User: The target is a glycosyltransferase family 2 protein from Megasphaera, possibly just one domain of it: MNSIELSVITPAYNAGKTIGCCLDSLLQSVQQAPVESICVDDGSKDDTWDILQSYSKKYDCLRVFHKENGGVGSARSLGLSQANGNYVA

The starting binder is a nanobody: EVKLVESGGGLVQPGGSLRLSCAASGSISSFKLVGWYRQTPGKQRDLVADITRSGYLVYGDSVKGRFTISRDNTKNTVYLQMNSLKPEDTAVYYCYGRLSRRRDYWGQGTQVTVSS

Predicted starting complex, target first:
Amino acid sequence: MNSIELSVITPAYNAGKTIGCCLDSLLQSVQQAPVESICVDDGSKDDTWDILQSYSKKYDCLRVFHKENGGVGSARSLGLSQANGNYVA
Amino acid sequence: EVKLVESGGGLVQPGGSLRLSCAASGSISSFKLVGWYRQTPGKQRDLVADITRSGYLVYGDSVKGRFTISRDNTKNTVYLQMNSLKPEDTAVYYCYGRLSRRRDYWGQGTQVTVSS
Repeated sequence: MNSIELSVITPAYNAGKTIGCCLDSLLQSVQQAPVESICVDDGSKDDTWDILQSYSKKYDCLRVFHKENGGVGSARSLGLSQANGNYVA
Repeated sequence: EVKLVESGGGLVQPGGSLRLSCAASGSISSFKLVGWYRQTPGKQRDLVADITRSGYLVYGDSVKGRFTISRDNTKNTVYLQMNSLKPEDTAVYYCYGRLSRRRDYWGQGTQVTVSS
């Protein structure tokens, strides 16, 4: 039984203008909780992936993954396969 | 081959300011991301600040509001303005740049010491 209760999965595609604000809000609220955040970059063409990598260095509770573009469902599926929480959202 | 060379480190009293510079031998505008990390003895390198090609800024929580990263593509230089310095900011500061997923570059580091 791992100590993580909830895995929050966030797919991202060409979200360079918005992903930072999203992560700041989410990660500040869960930093002290048994929660992991998983972000999957779905083959973005902008700087989304680089921003995600910077955030993963800033927040220990954030795990980030990158894949070739395949749509939101494929990104969520990858995130689900990496989740360590008892519950997923 | 790209080289990153840091300068501007030194000894300063608490509450003081320093400006670090990182000069690149190649075009800094080619980097997807450039920034600064720091390391104290016995610890891992921590992100201080970075900036993407499009200008998105990320700061470590302990330096946000006190440090400012900027870059000047015409001078191939990245700057870190450090204000309101504290003893816990004492570290070796490394310039960092990512050109592509497997082409990361690190400077040799510059010592910053904050001591009364």

How does it sit?

Reply: It lies along the target helix spanning W49 to K58 and the loop just before it. All structures and binding effects here are predictions from modelling, not measurements, and nanobody numbering is sequential.

In the binder's CDR2, T52 and S54 hydrogen-bond to target D47, and binder D50 to target S54. Binder Y56 rests against target G20, I51 and Y55, hydrogen-bonding to the last, while V58 covers target S54 and Y55. Target K58 meets the binder's Y59 backbone and forms a salt bridge with framework D61. In CDR1, K32 lies against target D50, and in CDR3, R98 pairs with that aspartate and hydrogen-bonds to target Q53.

User: The first step mutates the binder with K32R/S54R. How does it stack up against the start?

Reply: Ahead of it in predicted binding, so it becomes the current lead. R32 keeps the lysine's packing and adds a salt bridge to target D50. R54 trades the serine's hydrogen bond for packing against target D46 and D47, though binder Y56 loses touch with target Y55. Arginines plausibly suit this acidic patch, but neither mutation can be credited alone.

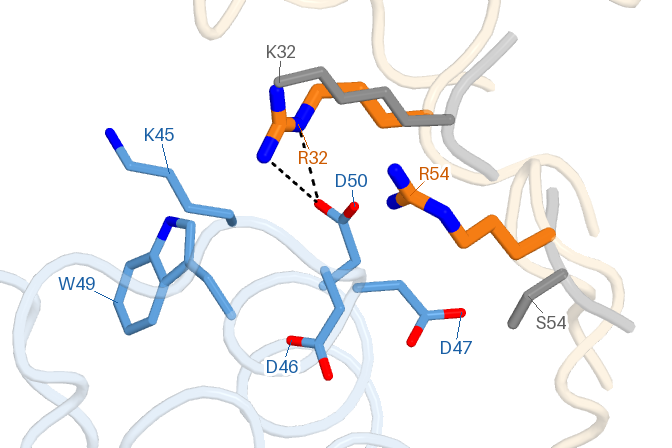
K32R/S54R near target D46, D47 and D50, with old side chains gray, new ones orange and target residues blue. These views use one predicted model apiece and draw its polar contacts as dashes; the text goes by what most predictions agree on, which may be fewer bonds.

User: How does T52N/R102Y alter recognition of the target?

Reply: Predicted recognition worsens sharply, and no reliable pose emerges. T52 both packs against and hydrogen-bonds to target D47, while R102 in CDR3 has no stable contact. Asparagine may fit less well than compact, branched threonine, though the tyrosine could also be responsible.

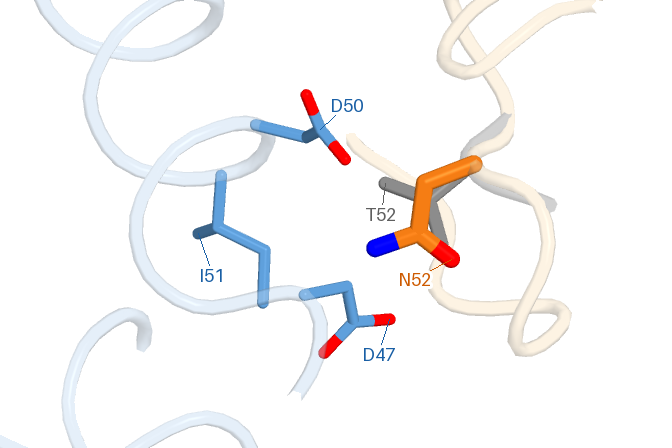
T52N overlaid on the earlier pose, with target D47, D50 and I51.

User: Would you expect Y59V/R98Y to loosen the hold?

Reply: No, it is predicted to tighten it, and both mutations are carried forward. V59 keeps the hydrogen bond to target K58, which uses the binder's backbone. Y98 replaces the arginine's hydrogen bond to target Q53 with packing, so a broad ring may suit this part of the helix.

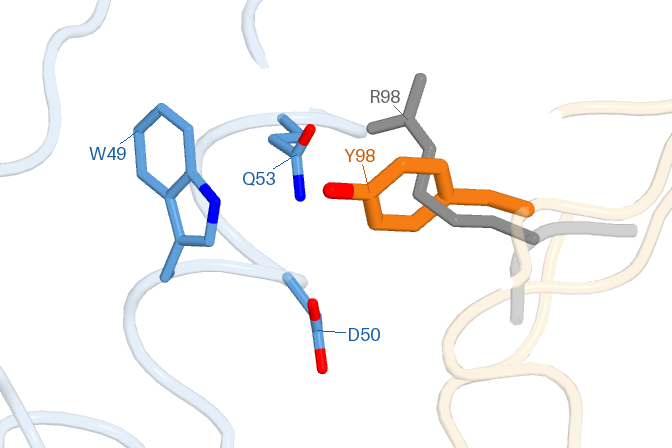
R98Y beside target W49, D50 and Q53.

User: What verdict would you give R32Y/D50T?

Reply: Strongly unfavourable; computed binding drops, and the model cannot place the binder with confidence. Tyrosine lacks the charge for R32's salt bridge to target D50, and the second mutation removes the binder carboxylate that bonds to target S54. Either loss could matter.

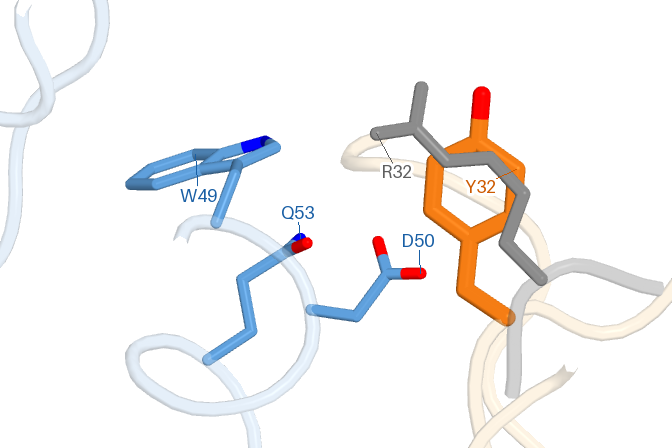
R32Y with target W49, D50 and Q53.

User: Where does R32Y/L33I/Y56W stand against the current lead?

Reply: Far behind in the predictions, with no dependable pose. The arginine that pairs with target D50 goes again, its CDR1 neighbour L33 changes shape against the same residue, and a larger ring replaces Y56 over target I51. Lost charge and crowding are both possible causes.

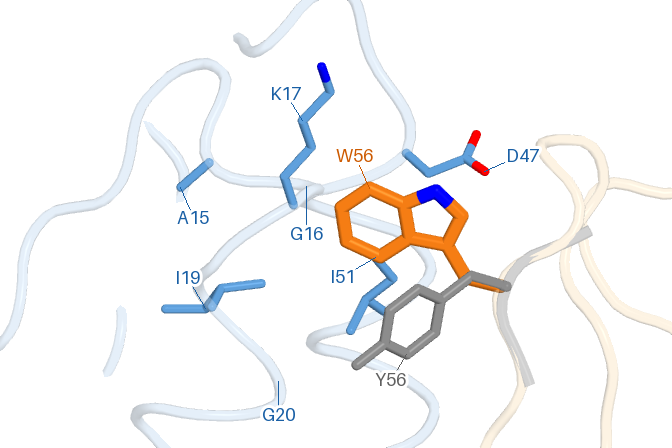
Y56W superimposed on the earlier pose, near target G20, D47 and I51.

User: What does L99I/R101D do to recognition?

Reply: Modelled recognition improves, making this the current lead. Neither CDR3 position had a stable contact, and I99 still has none, but D101 hydrogen-bonds to H66 on a target strand. Binder Y98 also gains a hydrogen bond to target W49, and binder K64 no longer sits near the like-charged target K58. The aspartate looks the likelier contributor, though it is not tested alone.

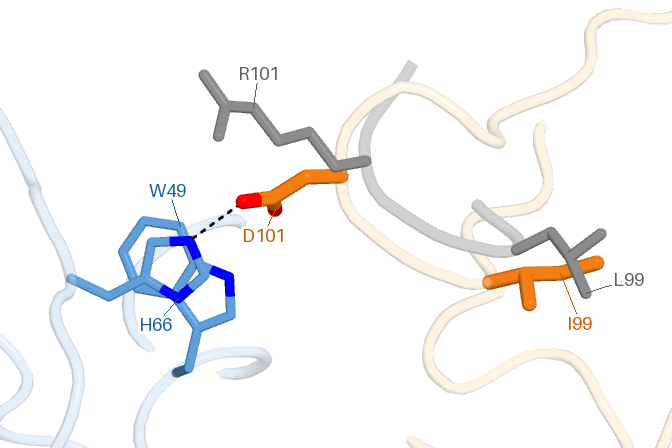
L99I/R101D with target W49 and H66.

User: Is R54H/Y56W likely to loosen the grip?

Reply: Yes, the predicted grip is far looser, and the placement becomes uncertain. In the current lead, R54 lies along target D46 and D47, while Y56 touches target I51 and again hydrogen-bonds to Y55. Histidine is shorter and mostly neutral, and tryptophan is bulkier and lacks the hydroxyl, so both could fit poorly.

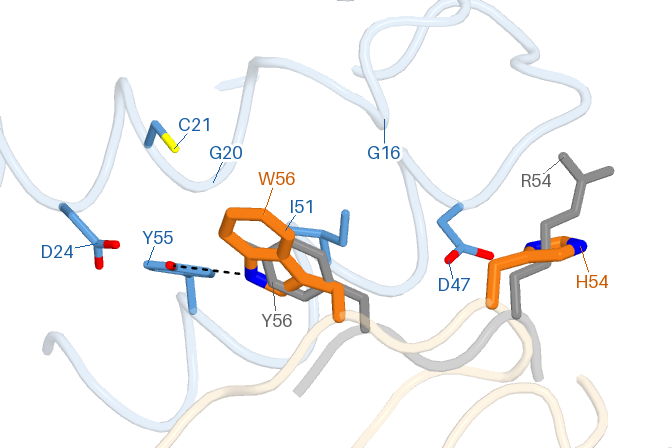
R54H/Y56W near target G20, D47, I51 and Y55.

User: What is the verdict on G55H/V59E/Y98T?

Reply: Heavily unfavourable for predicted binding, with no trustworthy pose. Threonine is probably too short to reproduce Y98's contacts with target W49 and Q53. Binder G55 has no regular contact but may help CDR2 turn, and glutamate adds charge where the backbone meets target K58. The three effects cannot be separated.

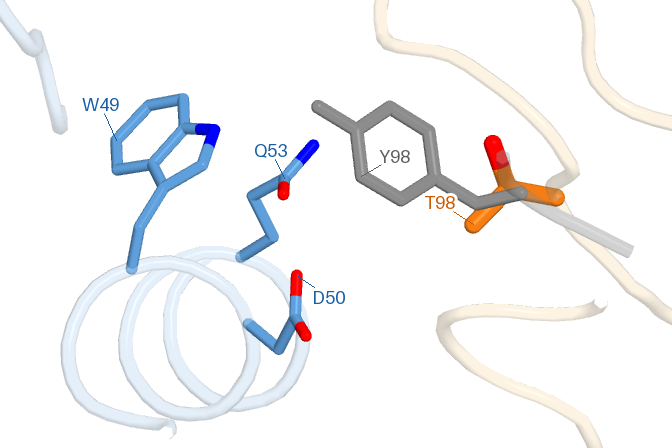
Y98T beside target W49, D50 and Q53.

User: How does R32K/R54A/D101I compare with the current lead?

Reply: It is predicted to fall far behind, without settling into a clear pose. Lysine at 32 made no salt bridge to target D50 in the starting design, alanine offers little surface to target D46 and D47, and isoleucine's side chain cannot hydrogen-bond to target H66. The losses may add up.

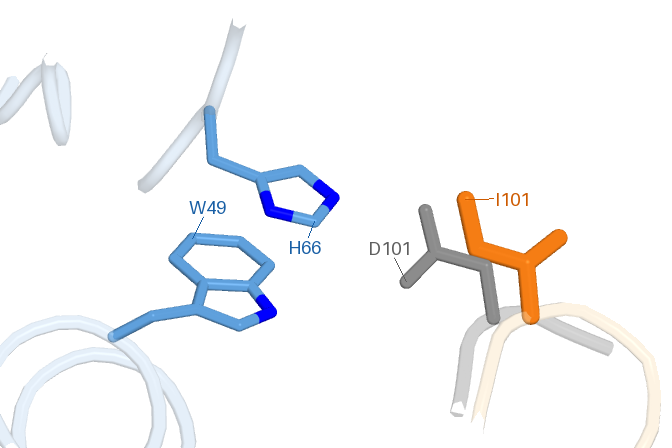
D101I laid onto the earlier pose, with target W49 and H66.

User: How does G55S/V58T change recognition?

Reply: It becomes much worse in the model, and the binder's position is unresolved. V58 sits against target S54 and Y55, and threonine puts a hydroxyl in place of one of its methyl groups. That may spoil a nonpolar contact, or serine may restrict the loop at binder position 55.

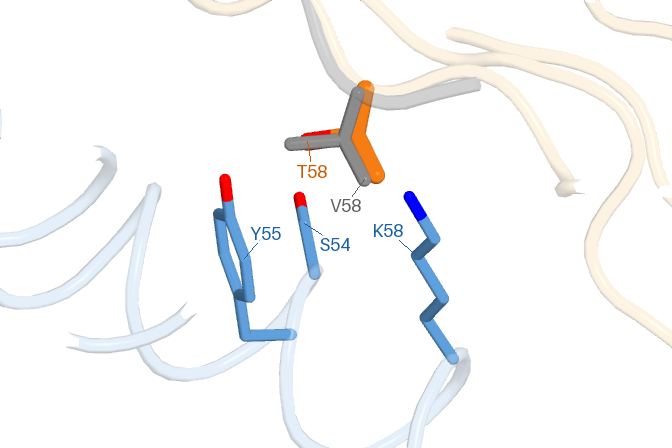
V58T overlaid on the earlier pose, with target S54, Y55 and K58.

User: Should L33N/G55H weaken the hold?

Reply: Yes, the expected hold is far weaker, with no convincing pose. L33 only grazes target D50, Q53 and S54, and G55 has no lasting contact, so contacts explain little. Every variant replacing this glycine fares badly, hinting at a role in loop shape, but each carries other mutations.

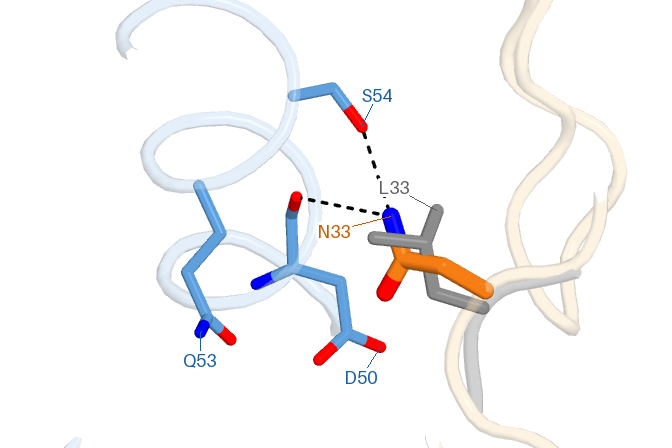
L33N near target D50, Q53 and S54.

User: How would you judge L33R/V59T?

Reply: Very unfavourable; predicted binding goes down steeply. R33 presses against target D50 and Q53 more than leucine does, but T59 only brushes target K58, losing the backbone hydrogen bond. The bonds from binder Y98 to target W49 and from D101 to target H66 also disappear. The longer side chain may displace CDR3.

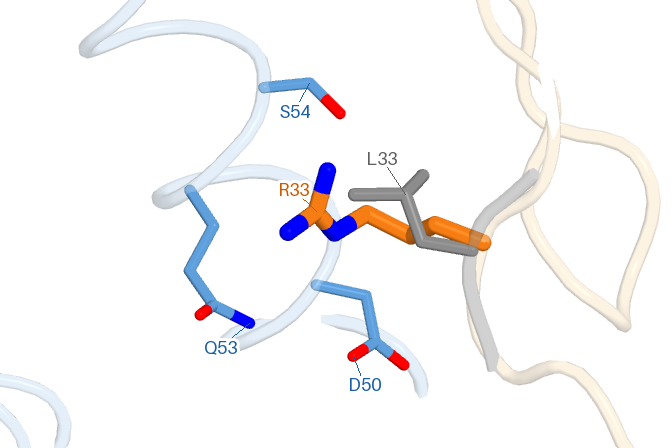
L33R with target D50, Q53 and S54.

User: How does L57I/V59S/R103N measure up to the current lead?

Reply: It comes out ahead in computed binding and takes over as the current lead. S59 keeps the backbone bond to target K58, while positions 57 in CDR2 and 103 in CDR3 make no consistent contact before or after. The contacts do not explain the gain.

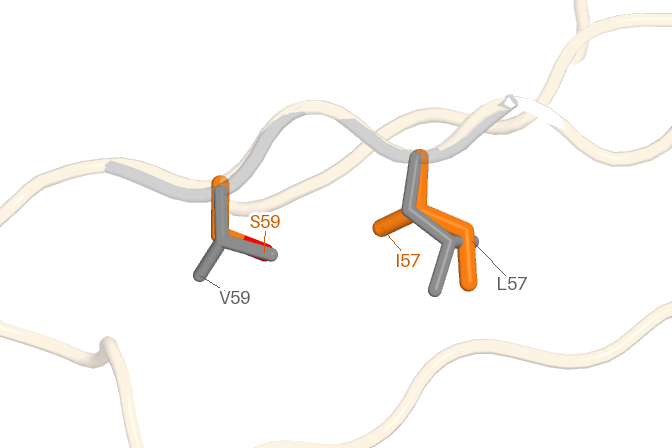
L57I/V59S, with no target residue close enough to be drawn.

User: How does R32S/Y98Q/D101E affect recognition?

Reply: Predicted recognition deteriorates greatly. S32 hardly reaches target D50, Q98 leaves target W49 and Q53 to bond with K57, and E101 loses target H66 despite keeping the charge, suggesting that length matters. Binder L33 gains packing on target S54 and Y96 a bond to target K57, but binder L47 loses its packing on that lysine and T52 its packing on target D47.

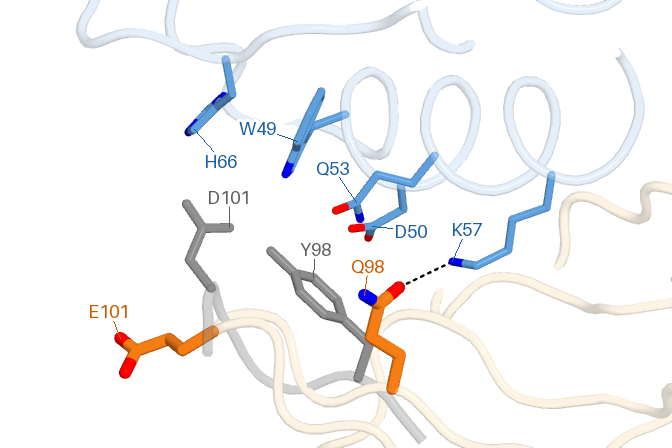
Y98Q/D101E among target W49, Q53, K57 and H66.

User: Would L33K/S59V/Y98R loosen the hold?

Reply: Yes, greatly, according to the model, and the pose shifts. K33 hydrogen-bonds to target S54 and the backbone of target D50, and V59 keeps its bond to target K58. R98 bonds to target Q53 but gives up W49, and binder D101 loses target H66. Since valine served in earlier leads, the new positive charges are likelier causes.

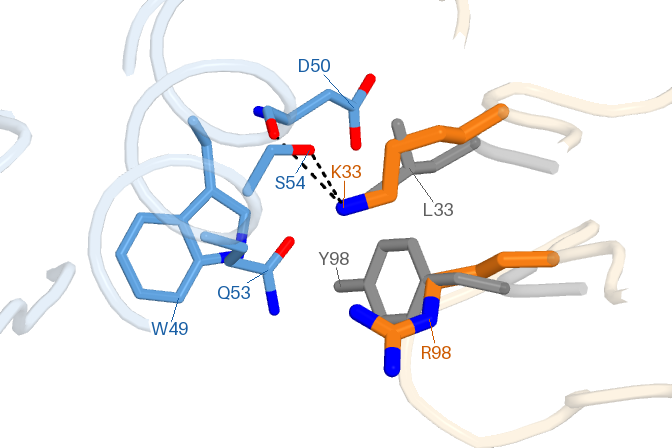
L33K/Y98R with target W49, D50, Q53 and S54.

User: What verdict does S59Y/D101P get?

Reply: A strongly unfavourable one for modelled binding. Y59 retains the backbone bond to target K58, but proline loses target H66. Binder Y98's bond to target W49 and L47's packing on target K57 also go, although L33 moves against target D50. Proline may reshape CDR3, but the tyrosine cannot be ruled out.

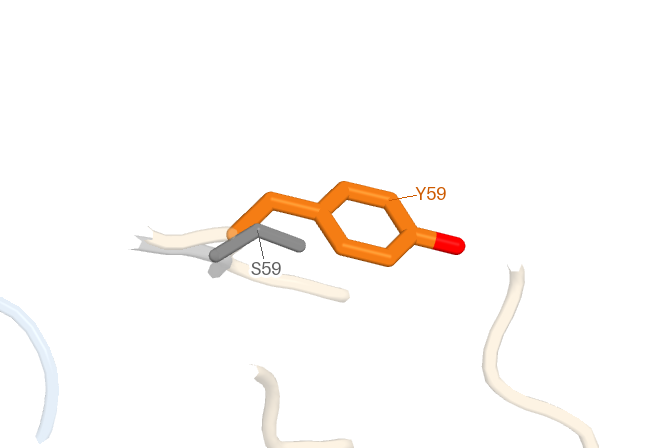
S59Y, with no target residue near enough to be shown.

User: How does Y56F/Y98R stack up against the current lead?

Reply: Far behind in predicted binding. F56 still lies against target I51, whereas R98 loses target W49 and Q53 and sits near positively charged target K57. Binder L47 loses that lysine, while D101 gains a bond to target W49 and L33 packs against target D50. Charge repulsion may contribute here, as may the missing hydroxyl at 56.

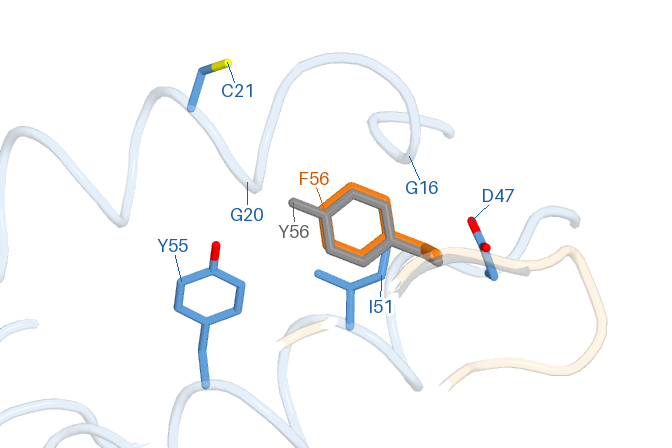
Y56F near target G20, I51 and Y55.

User: Which design is best overall?

Reply: The one combining K32R/S54R/L57I/Y59S/R98Y/L99I/R101D/R103N, which has a confidently modelled interface and far better predicted binding than the start: EVKLVESGGGLVQPGGSLRLSCAASGSISSFRLVGWYRQTPGKQRDLVADITRRGYIVSGDSVKGRFTISRDNTKNTVYLQMNSLKPEDTAVYYCYGYISDRNDYWGQGTQVTVSS

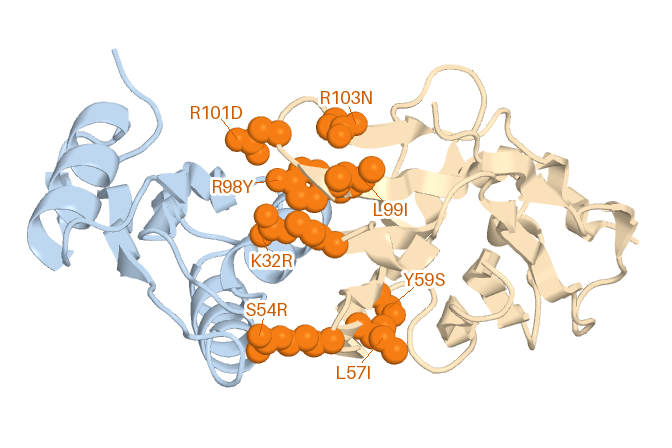
The final complex, with the target pale blue, the binder pale orange and side chains that differ from the start as orange spheres.

User: So what does this target want from a binder?

Reply: The predictions favour arginines at binder positions 32 and 54, facing target D50 and the acidic D46 and D47 loop, with T52 bonding to target D47. Along the helix, they favour keeping binder D50 for target S54, the Y56 ring on target I51 and nonpolar V58 against target S54 and Y55. Framework Y37 and L47 lie against target K57, and D61 pairs with target K58. Position 59 binds that lysine through its backbone, with serine in the best design. In CDR3, the preference is for tyrosine at 98, meeting target W49 and Q53, and a short aspartate at 101 for target H66.

The predictions disfavour variants with polar or positive replacements for L33, tryptophan at 56, a side chain added at G55, or a return to arginine at 98. Because every step combines mutations, these single-position preferences remain inferences.